# Nanobody replacements against a UspA domain-containing protein

The target is a bacterial UspA domain-containing protein.

Target sequence: MKMVNSIKPTETTFQRILFCTDFSENADFAFNFAVDAATRHPGSQLYLLHVIPETEAQFWKSYIYEVEGIDAKARHDINERIDQTYRSKLPKDLELKVEFRIGKDYQEILRFTRENQIDLIVMGRQGHNALQEAFFGNVTEKVVRKADSVVLVVPLSYRERLSNS

Starting nanobody, numbered sequentially along the chain: QVQLQESGGGLVQPGGSLRLSCAASGRISSIYSMSWFRQAPGKEREFVAVALWSLRPAFYADSVQGRFTVSRDDAKNTVYLQMNSLKPEDTAVYYCAIAARDYDGDDYLYWGQGTQVTVSA

The predicted pose of the binder on its target:
């Protein structure tokens, strides 16, 4: 009789979970699903990634900060926003590992995913886009097409289904 | 493709106030920053103010700090510049500029046509 290896509750398929945010309403809603995923996979690690667009970073360097410490001030300001938006919603036993990158957002997301062996990416279907209702946001579409991990895409409209049930 | 419409310029006495607005329309997937620049006759265009998406505080040129306030209404893709305690040195054509991503995922800086602000006794 061949021995069958058992699967313990702490040996899950989602051990390293990435939540991507652009601080949009859809991303904020999607965070709830990243927290749920991390909670359902004991021993998992939850990462938050925010990618700062190159054009925004150039404003920092060119016009706003002429002094040492521009990266530290930017990190501080973004960390405060993350604390107010996301960390206040965490269960007390769940650690959130916050990461920043500068560049083109889908490329940095895919790079982070490979570098950190991310098993699951959680993101909103749309970003902070006021003008268009495309089926997928630009970032989300490219991540879904190119990621080697499982991708969970959360539509903002799902919130209405929850409130109607 | 992308169009920016500035308004609110005009003639005002020293110490007065004006409010500029700039509305963006067209094929934009995301807006990262909304900003104001100005250009006086015979001078180079200079930065005035910016509202960034990622960083919460607005940023201002030293010459306008404390007198001008930039704000954005993301639902309307509109940036505003409230200009108080205006000085003759503030006389310029004011341009709005937005850093945005198009539908192909490329980032661009788009410029408006400008609105004249004149501060004179």
């Amino acid at each position: 009789m061949k021995m069958v290896n058992s699967i313990k509750p702490t040996e899950t398929t989602f051990q390293r979970i990435l939540f991507c945010t652009d601080f949009s309403e859809n991303a904020d809603f999607a965070f709830n699903f990243a927290v749920d995923a991390a909670t359902r996979h004991p021993g998992s690690q939850l990462y938050l990634l925010h990618v700062i667009p190159e054009t925004e970073a150039q404003f920092w360097k060119s016009y706003i900060y002429e002094v040492e410490g521009i990266d530290a001030k930017a990190r501080h300001d973004i960390n405060e926003r993350i604390d107010q938006t996301y960390r206040s919603k965490l269960p007390k036993d769940l650690e959130l590992k916050v990461e920043f990158r500068i560049g083109k957002d889908y490329q940095e997301i895919l790079r982070f995913t490979r570098e950190n062996q991310i098993d699951l990416i959680v993101m909103g279907r749309q970003g902070h886009n006021a003008l268009q209702e495309a089926f997928f946001g630009n970032v989300t579409e490219k991540v879904v097409r190119k990621a080697d991990s499982v991708v969970l895409v959360v539509p903002l409209s799902y919130r209405e289904r929850l409130s109607n049930s | 493709q992308v169009q920016l419409q500035e308004s609110g310029g005009g003639l005002v006495q020293p110490g007065g106030s004006l409010r500029l607005s700039c509305a963006a329309s067209g094929r934009i997937s995301s807006i990262y920053s909304m900003s104001w620049f100005r250009q006086a006759p015979g001078k180079e265009r200079e930065f005035v103010a910016v509202a960034l998406w990622s960083l919460r505080p607005a940023f201002y040129a030293d010459s306008v700090q404390g007198r001008f306030t930039v704000s954005r209404d993301d639902a309307k893709n509109t940036v505003y510049l409230q200009m108080n305690s205006l000085k003759p040195e503030d006389t310029a054509v004011y341009y709005c500029a937005i850093a945005a991503r198009d539908y192909d995922g490329d980032d661009y800086l788009y410029w408006g046509q400008g609105t004249q602000v004149t501060v004179s006794a």

All structures and binding changes here are a model's predictions, not measurements.

## Round 1: A99V

The binder's A99, in CDR3, only grazes target T55. Where A99V is made, predicted affinity climbs sharply.

Valine lies against target T55, E56 and F59, so its branched side chain probably fills space that alanine leaves empty. The binder's S33 also gains hydrogen bonds to target E56, though some CDR2 contacts are lost. This becomes the best design so far.

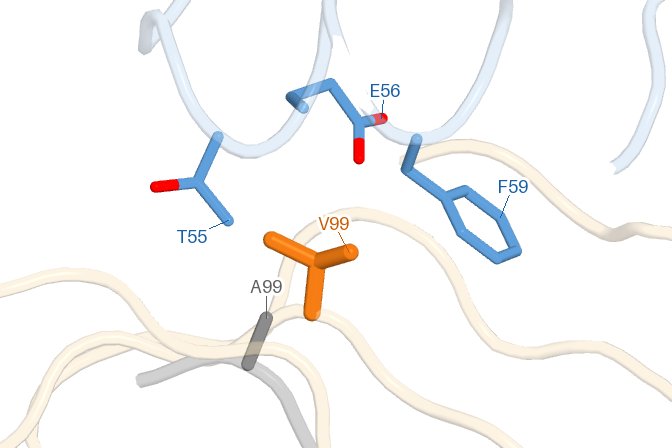
A99V beside target T55, E56 and F59, with the old side chain gray, the new one orange and target residues blue. These views use one predicted model apiece and draw its polar contacts as dashes; a bond that most other predictions lack is treated as absent in the text.

## Round 2: S30N

In CDR1, the binder's S30 brushes target H128 and N129. Swapped into the best design so far, S30N does not appreciably alter predicted binding.

Asparagine rests against target H128, but extra contact with this loop seems worth little. Serine stays.

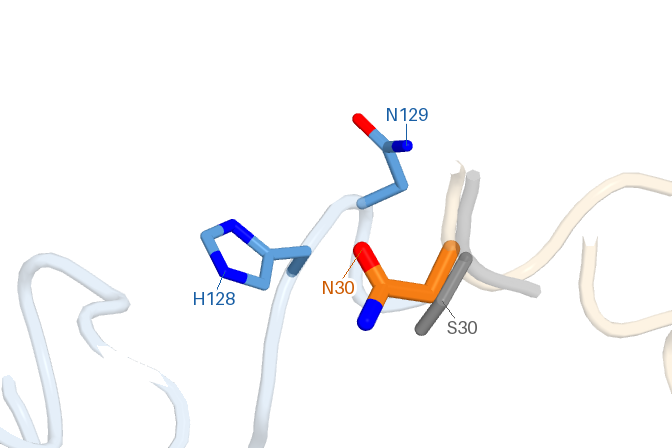
S30N with target H128 and N129.

## Round 3: L109F

The binder's L109, in CDR3, sits against target F59 and Y63. With L109F, the binder is predicted to hold the target less firmly.

Phenylalanine touches the same aromatic pair, and new contacts appear elsewhere, so the contacts do not explain the loss. The rigid ring may simply fit less well than leucine, which is retained.

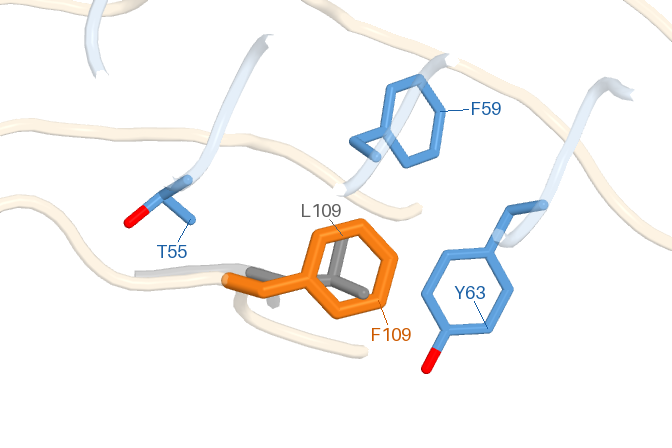
L109F with target T55, F59 and Y63.

## Round 4: Y32L

The binder's Y32, in CDR1, leans on target P53. Where Y32L is made, computed affinity falls steeply.

The model finds no convincing bound arrangement. Aromatic rings stack well against proline, and leucine probably cannot supply that flat surface. Tyrosine is kept.

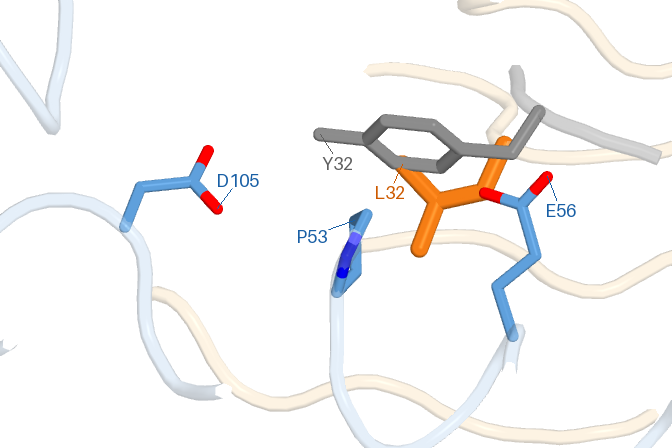
Y32L with target P53, E56 and D105.

## Round 5: Y103V/D107R

In the binder's CDR3, Y103 touches target L131, while D107 meets target P53 and hydrogen-bonds through its backbone to target T55. Introduced together, Y103V/D107R severely impairs predicted binding.

No reliable complex emerges. Shrinking the tyrosine could remove useful packing, and a long, positive arginine could be unwelcome near target K104, but the two effects cannot be separated. Both replacements are dropped.

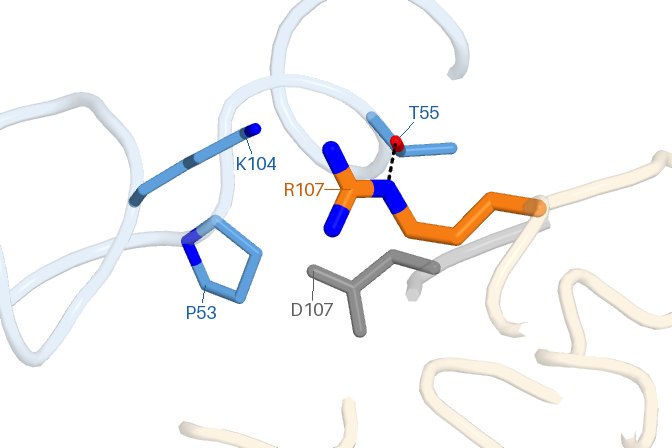
D107R with target P53, T55 and K104.

## Round 6: S35F/W53T

The binder's S35, in CDR1, lies against target F59, while its W53, in CDR2, has no consistent partner. With S35F/W53T, the modelled hold on the target is far weaker.

The binder cannot be placed with confidence. Crowding of target F59 by the new phenylalanine is plausible, although losing the tryptophan may also matter. Neither replacement is kept.

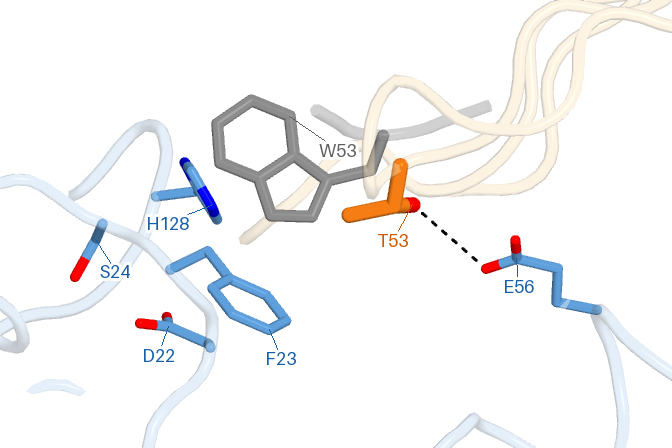
W53T with target D22, F23, S24, E56 and H128.

## Round 7: S30Y/Y32N/D104S

The binder's S30 skims target H128 and N129, its Y32 rests on target P53, and its D104, in CDR3, grazes target N138 and K142. Where S30Y/Y32N/D104S is made, predicted affinity drops heavily.

Y30 contacts target H128, N32 still reaches target P53, and the S104 backbone hydrogen-bonds to target N138. However, the binder's S33 loses its backbone bond to target E56. Round 4 makes the missing ring at position 32 a suspect, without proving it responsible here. The set is discarded.

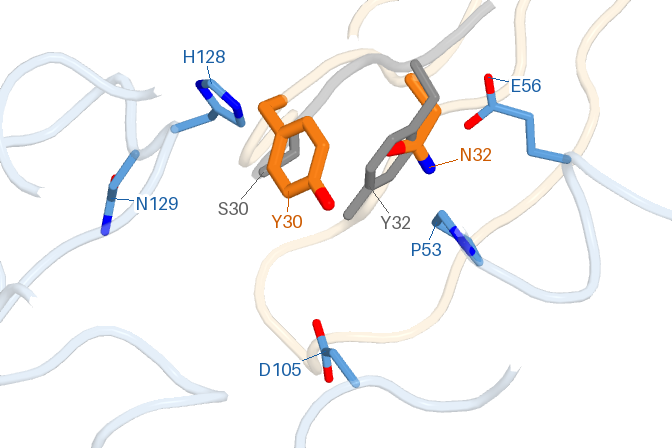
Y32N and S30Y with target P53, E56, D105, H128 and N129.

## Round 8: S33Y/D104Y

The binder's S33, in CDR1, hydrogen-bonds to target E56 through both backbone and side chain, and touches target F59. Its D104 has only glancing contacts with target N138 and K142. Swapped in, S33Y/D104Y greatly impairs computed binding.

No trustworthy pose results. Tyrosine probably cannot reproduce serine's short-range bond in so confined a site, though D104Y may share the blame. Both are set aside.

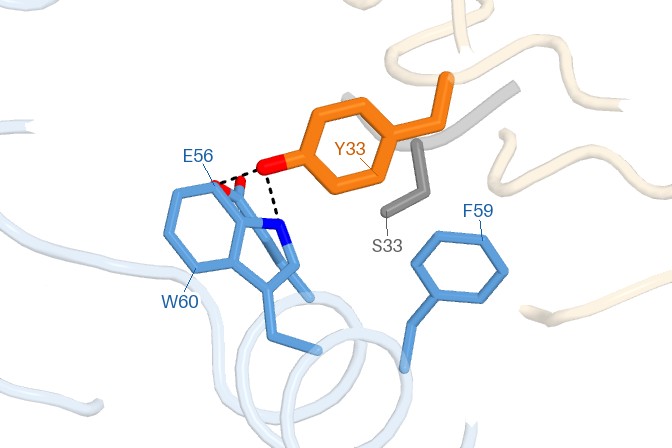
S33Y with target E56, F59 and W60.

## Round 9: W53K/S54A

Neither W53 nor S54, in the binder's CDR2, keeps a steady contact with the target. With W53K/S54A, the binder is expected to hold the target about as firmly.

K53 just reaches target R81, and A54 finds no partner. This stretch seems to contribute little at this stage, unless the two effects cancel. The pair is not adopted.

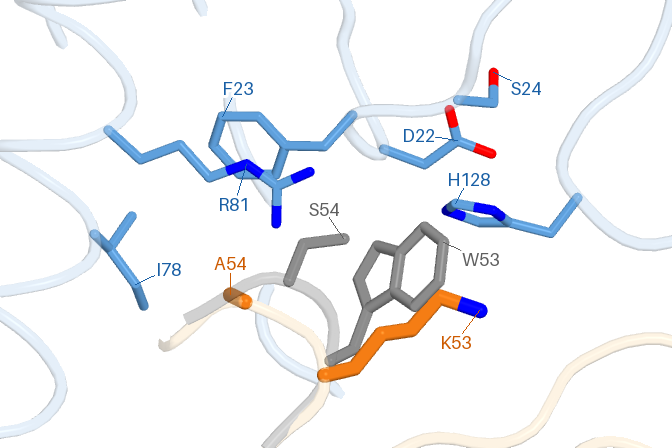
W53K and S54A with target D22, F23, I78, R81 and H128.

## Round 10: D106Q

The binder's D106, in CDR3, forms a salt bridge with target K104. Where D106Q is made, predicted affinity is essentially preserved.

Neutral glutamine only brushes the lysine, while the binder's P57 and A97 gain contacts with target D77 and F59, respectively. The bridge appears dispensable, as ion pairs competing with water often are. Aspartate nevertheless stays.

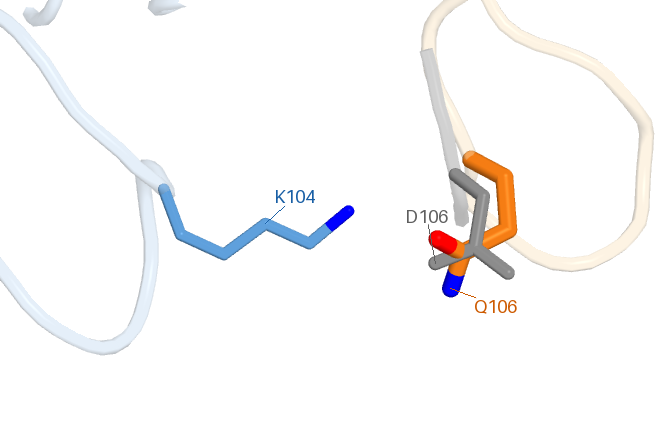
D106Q with target K104.

## Round 11: V99R

The binder's V99 nestles among target T55, E56 and F59. Placed in the best design so far, V99R drastically impairs predicted binding.

The model yields no dependable complex. Although arginine could in principle pair with target E56, the results for alanine, valine and arginine suggest a small cavity that favors a snug nonpolar filling. Valine remains.

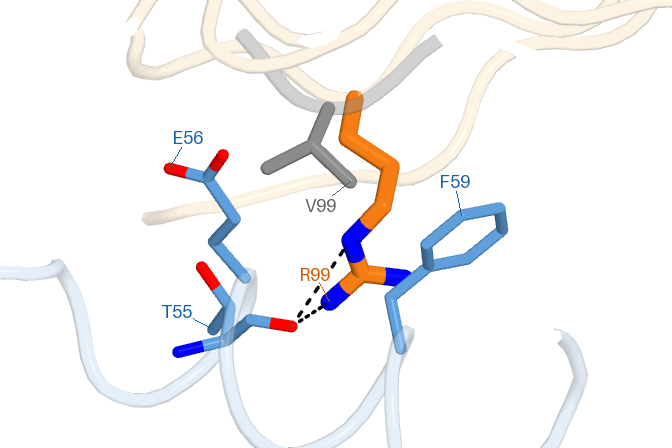
V99R with target T55, E56 and F59.

## Round 12: S30G/L55F/R56G

The binder's S30 lightly touches target H128 and N129. In its CDR2, L55 lacks a regular partner and R56 grazes target D77. With S30G/L55F/R56G, the binder is predicted to hold the target more firmly.

G30 brushes target N129, F55 brushes target R81, and G56 makes no lasting contact. Such sparse contacts do not explain the gain. Glycine might let the loop settle, or removing a positive charge near target R81 might help. All three replacements are carried forward.

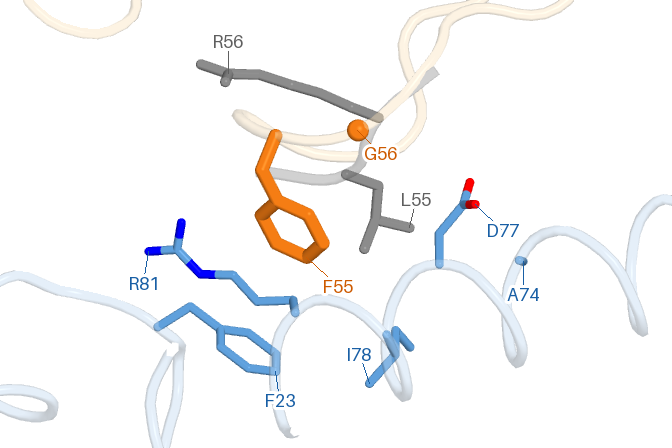
R56G and L55F with target F23, A74, D77, I78 and R81.

## Round 13: S54A

The binder's S54 still has no steady target contact. Where S54A is made alone, computed affinity declines.

Alanine also finds no partner, and the binder's W53 gains contact with target E56, leaving the loss unexplained. The same replacement was tolerated alongside W53K in round 9, so any role for the hydroxyl probably depends on the surrounding loop. Serine is retained.

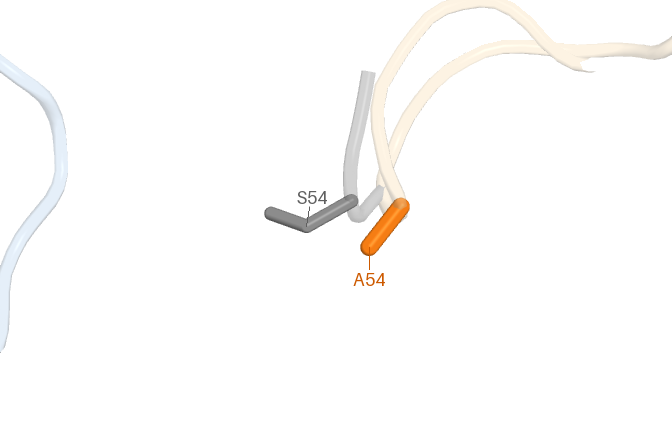
S54A, with no target residue close enough to be drawn.

## Round 14: S35W/P57D

The binder's S35 touches target F59, and its P57, in CDR2, rests on target D77. Swapped in together, S35W/P57D strongly impairs predicted binding.

W35 contacts target F59, W60 and I64, but the pose shifts. The binder's D107 loses its backbone bond to target T55, and its W111 leaves target Y63. D57 also puts a negative charge beside target D77. Bulk and repulsion could each contribute, and both replacements are dropped.

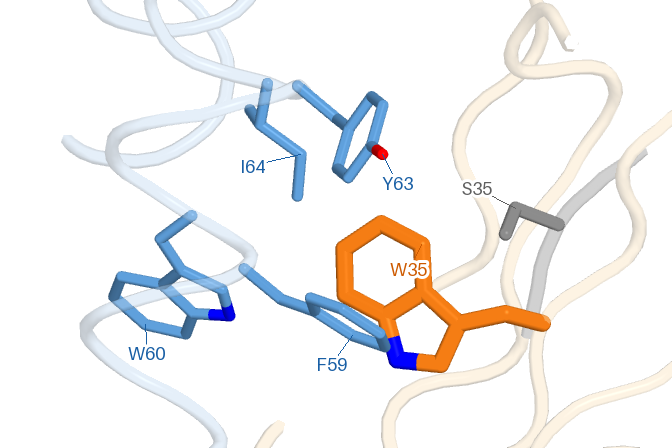
S35W with target F59, W60, Y63 and I64.

## Round 15: W53K/P57L

The binder's W53 now lies against target I78, and its P57 against target D77. With W53K/P57L, the modelled hold on the target is firmer.

K53 meets target H128, and L57 spreads across target D77, I78 and R81. The binder's S54 and F55 gain contacts with target F23 and I82, respectively. Leucine plausibly covers the helix better than proline, but neither replacement is tested alone. Both join the best design so far.

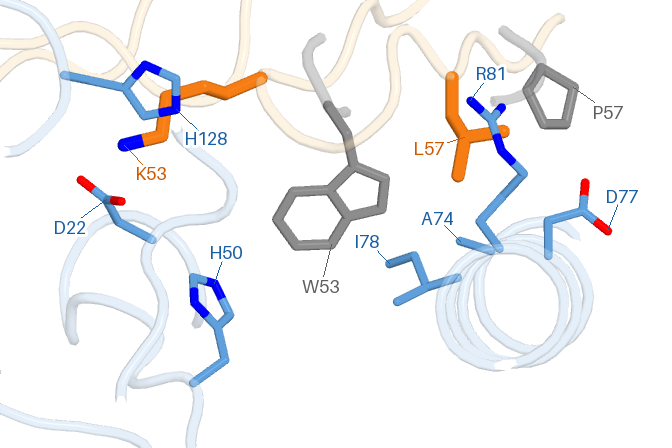
W53K and P57L with target D77, I78, R81 and H128.

## Round 16: R101E

The binder's R101, in CDR3, makes a salt bridge with target D105. Where R101E is made, predicted affinity holds roughly steady.

Glutamate instead hydrogen-bonds to target N129, as does the binder's Y32. These new bonds may offset the lost bridge, suggesting that this polar region accepts either charge. Arginine stays.

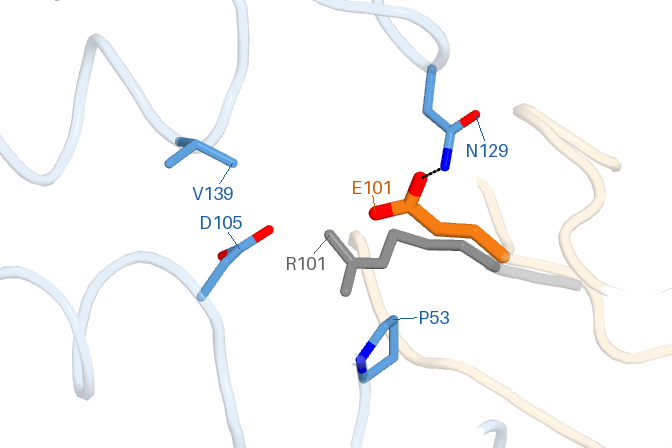
R101E with target P53, D105, N129 and V139.

## Round 17: Y32P

The binder's Y32 continues to lean on target P53. Swapped into the best design so far, Y32P impairs computed binding.

Proline touches target P53 and E56, but the binder's neighboring S33 loses contact with target F59. Every variant lacking the ring at position 32 fares worse, which suggests that contact with target P53 alone is not enough. Tyrosine is kept.

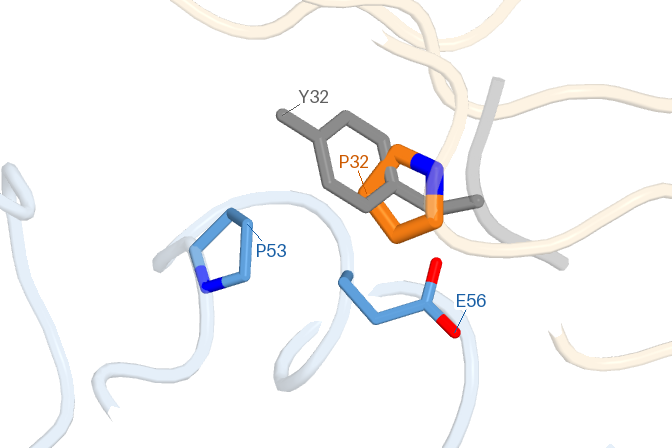
Y32P with target P53 and E56.

## The resulting design

The best design overall comes from round 15 and carries S30G/W53K/L55F/R56G/P57L/A99V. It is predicted to bind far better than the starting nanobody, with a confidently modelled interface.

Final sequence: QVQLQESGGGLVQPGGSLRLSCAASGRISGIYSMSWFRQAPGKEREFVAVALKSFGLAFYADSVQGRFTVSRDDAKNTVYLQMNSLKPEDTAVYYCAIVARDYDGDDYLYWGQGTQVTVSA

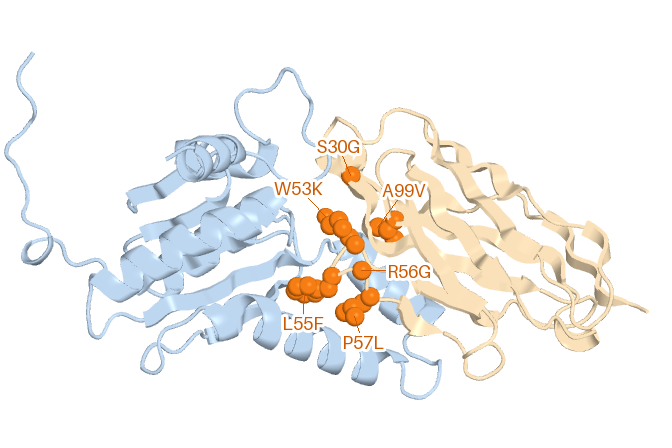
The final complex, with the target pale blue, the binder pale orange and side chains that differ from the start as orange spheres.

## What this target wants

The predictions favor close nonpolar packing around target F59 and its helix. Binder position 99 does best with compact valine, and position 109 prefers leucine to phenylalanine. The binder's framework residues F37 and W111 extend this surface to target Y63, while its F47 covers target I64, V67 and I70.

In CDR1, the predictions favor tyrosine at binder position 32, against target P53. Small serines seem to suit positions 33 and 35, with S33 hydrogen-bonding to target E56 and W60, although larger residues there are tried only in combination.

In CDR2, the favored design puts hydrophobic F55 and L57 against the target helix bearing I78, R81 and I82, and keeps S54. The salt bridges from binder positions 101 and 106 each appear negotiable.

The predictions argue against arginine at binder position 99 and against removing the ring at 32. More tentatively, they discourage bulky aromatics at 33 or 35, and like charges facing target D77 or K104.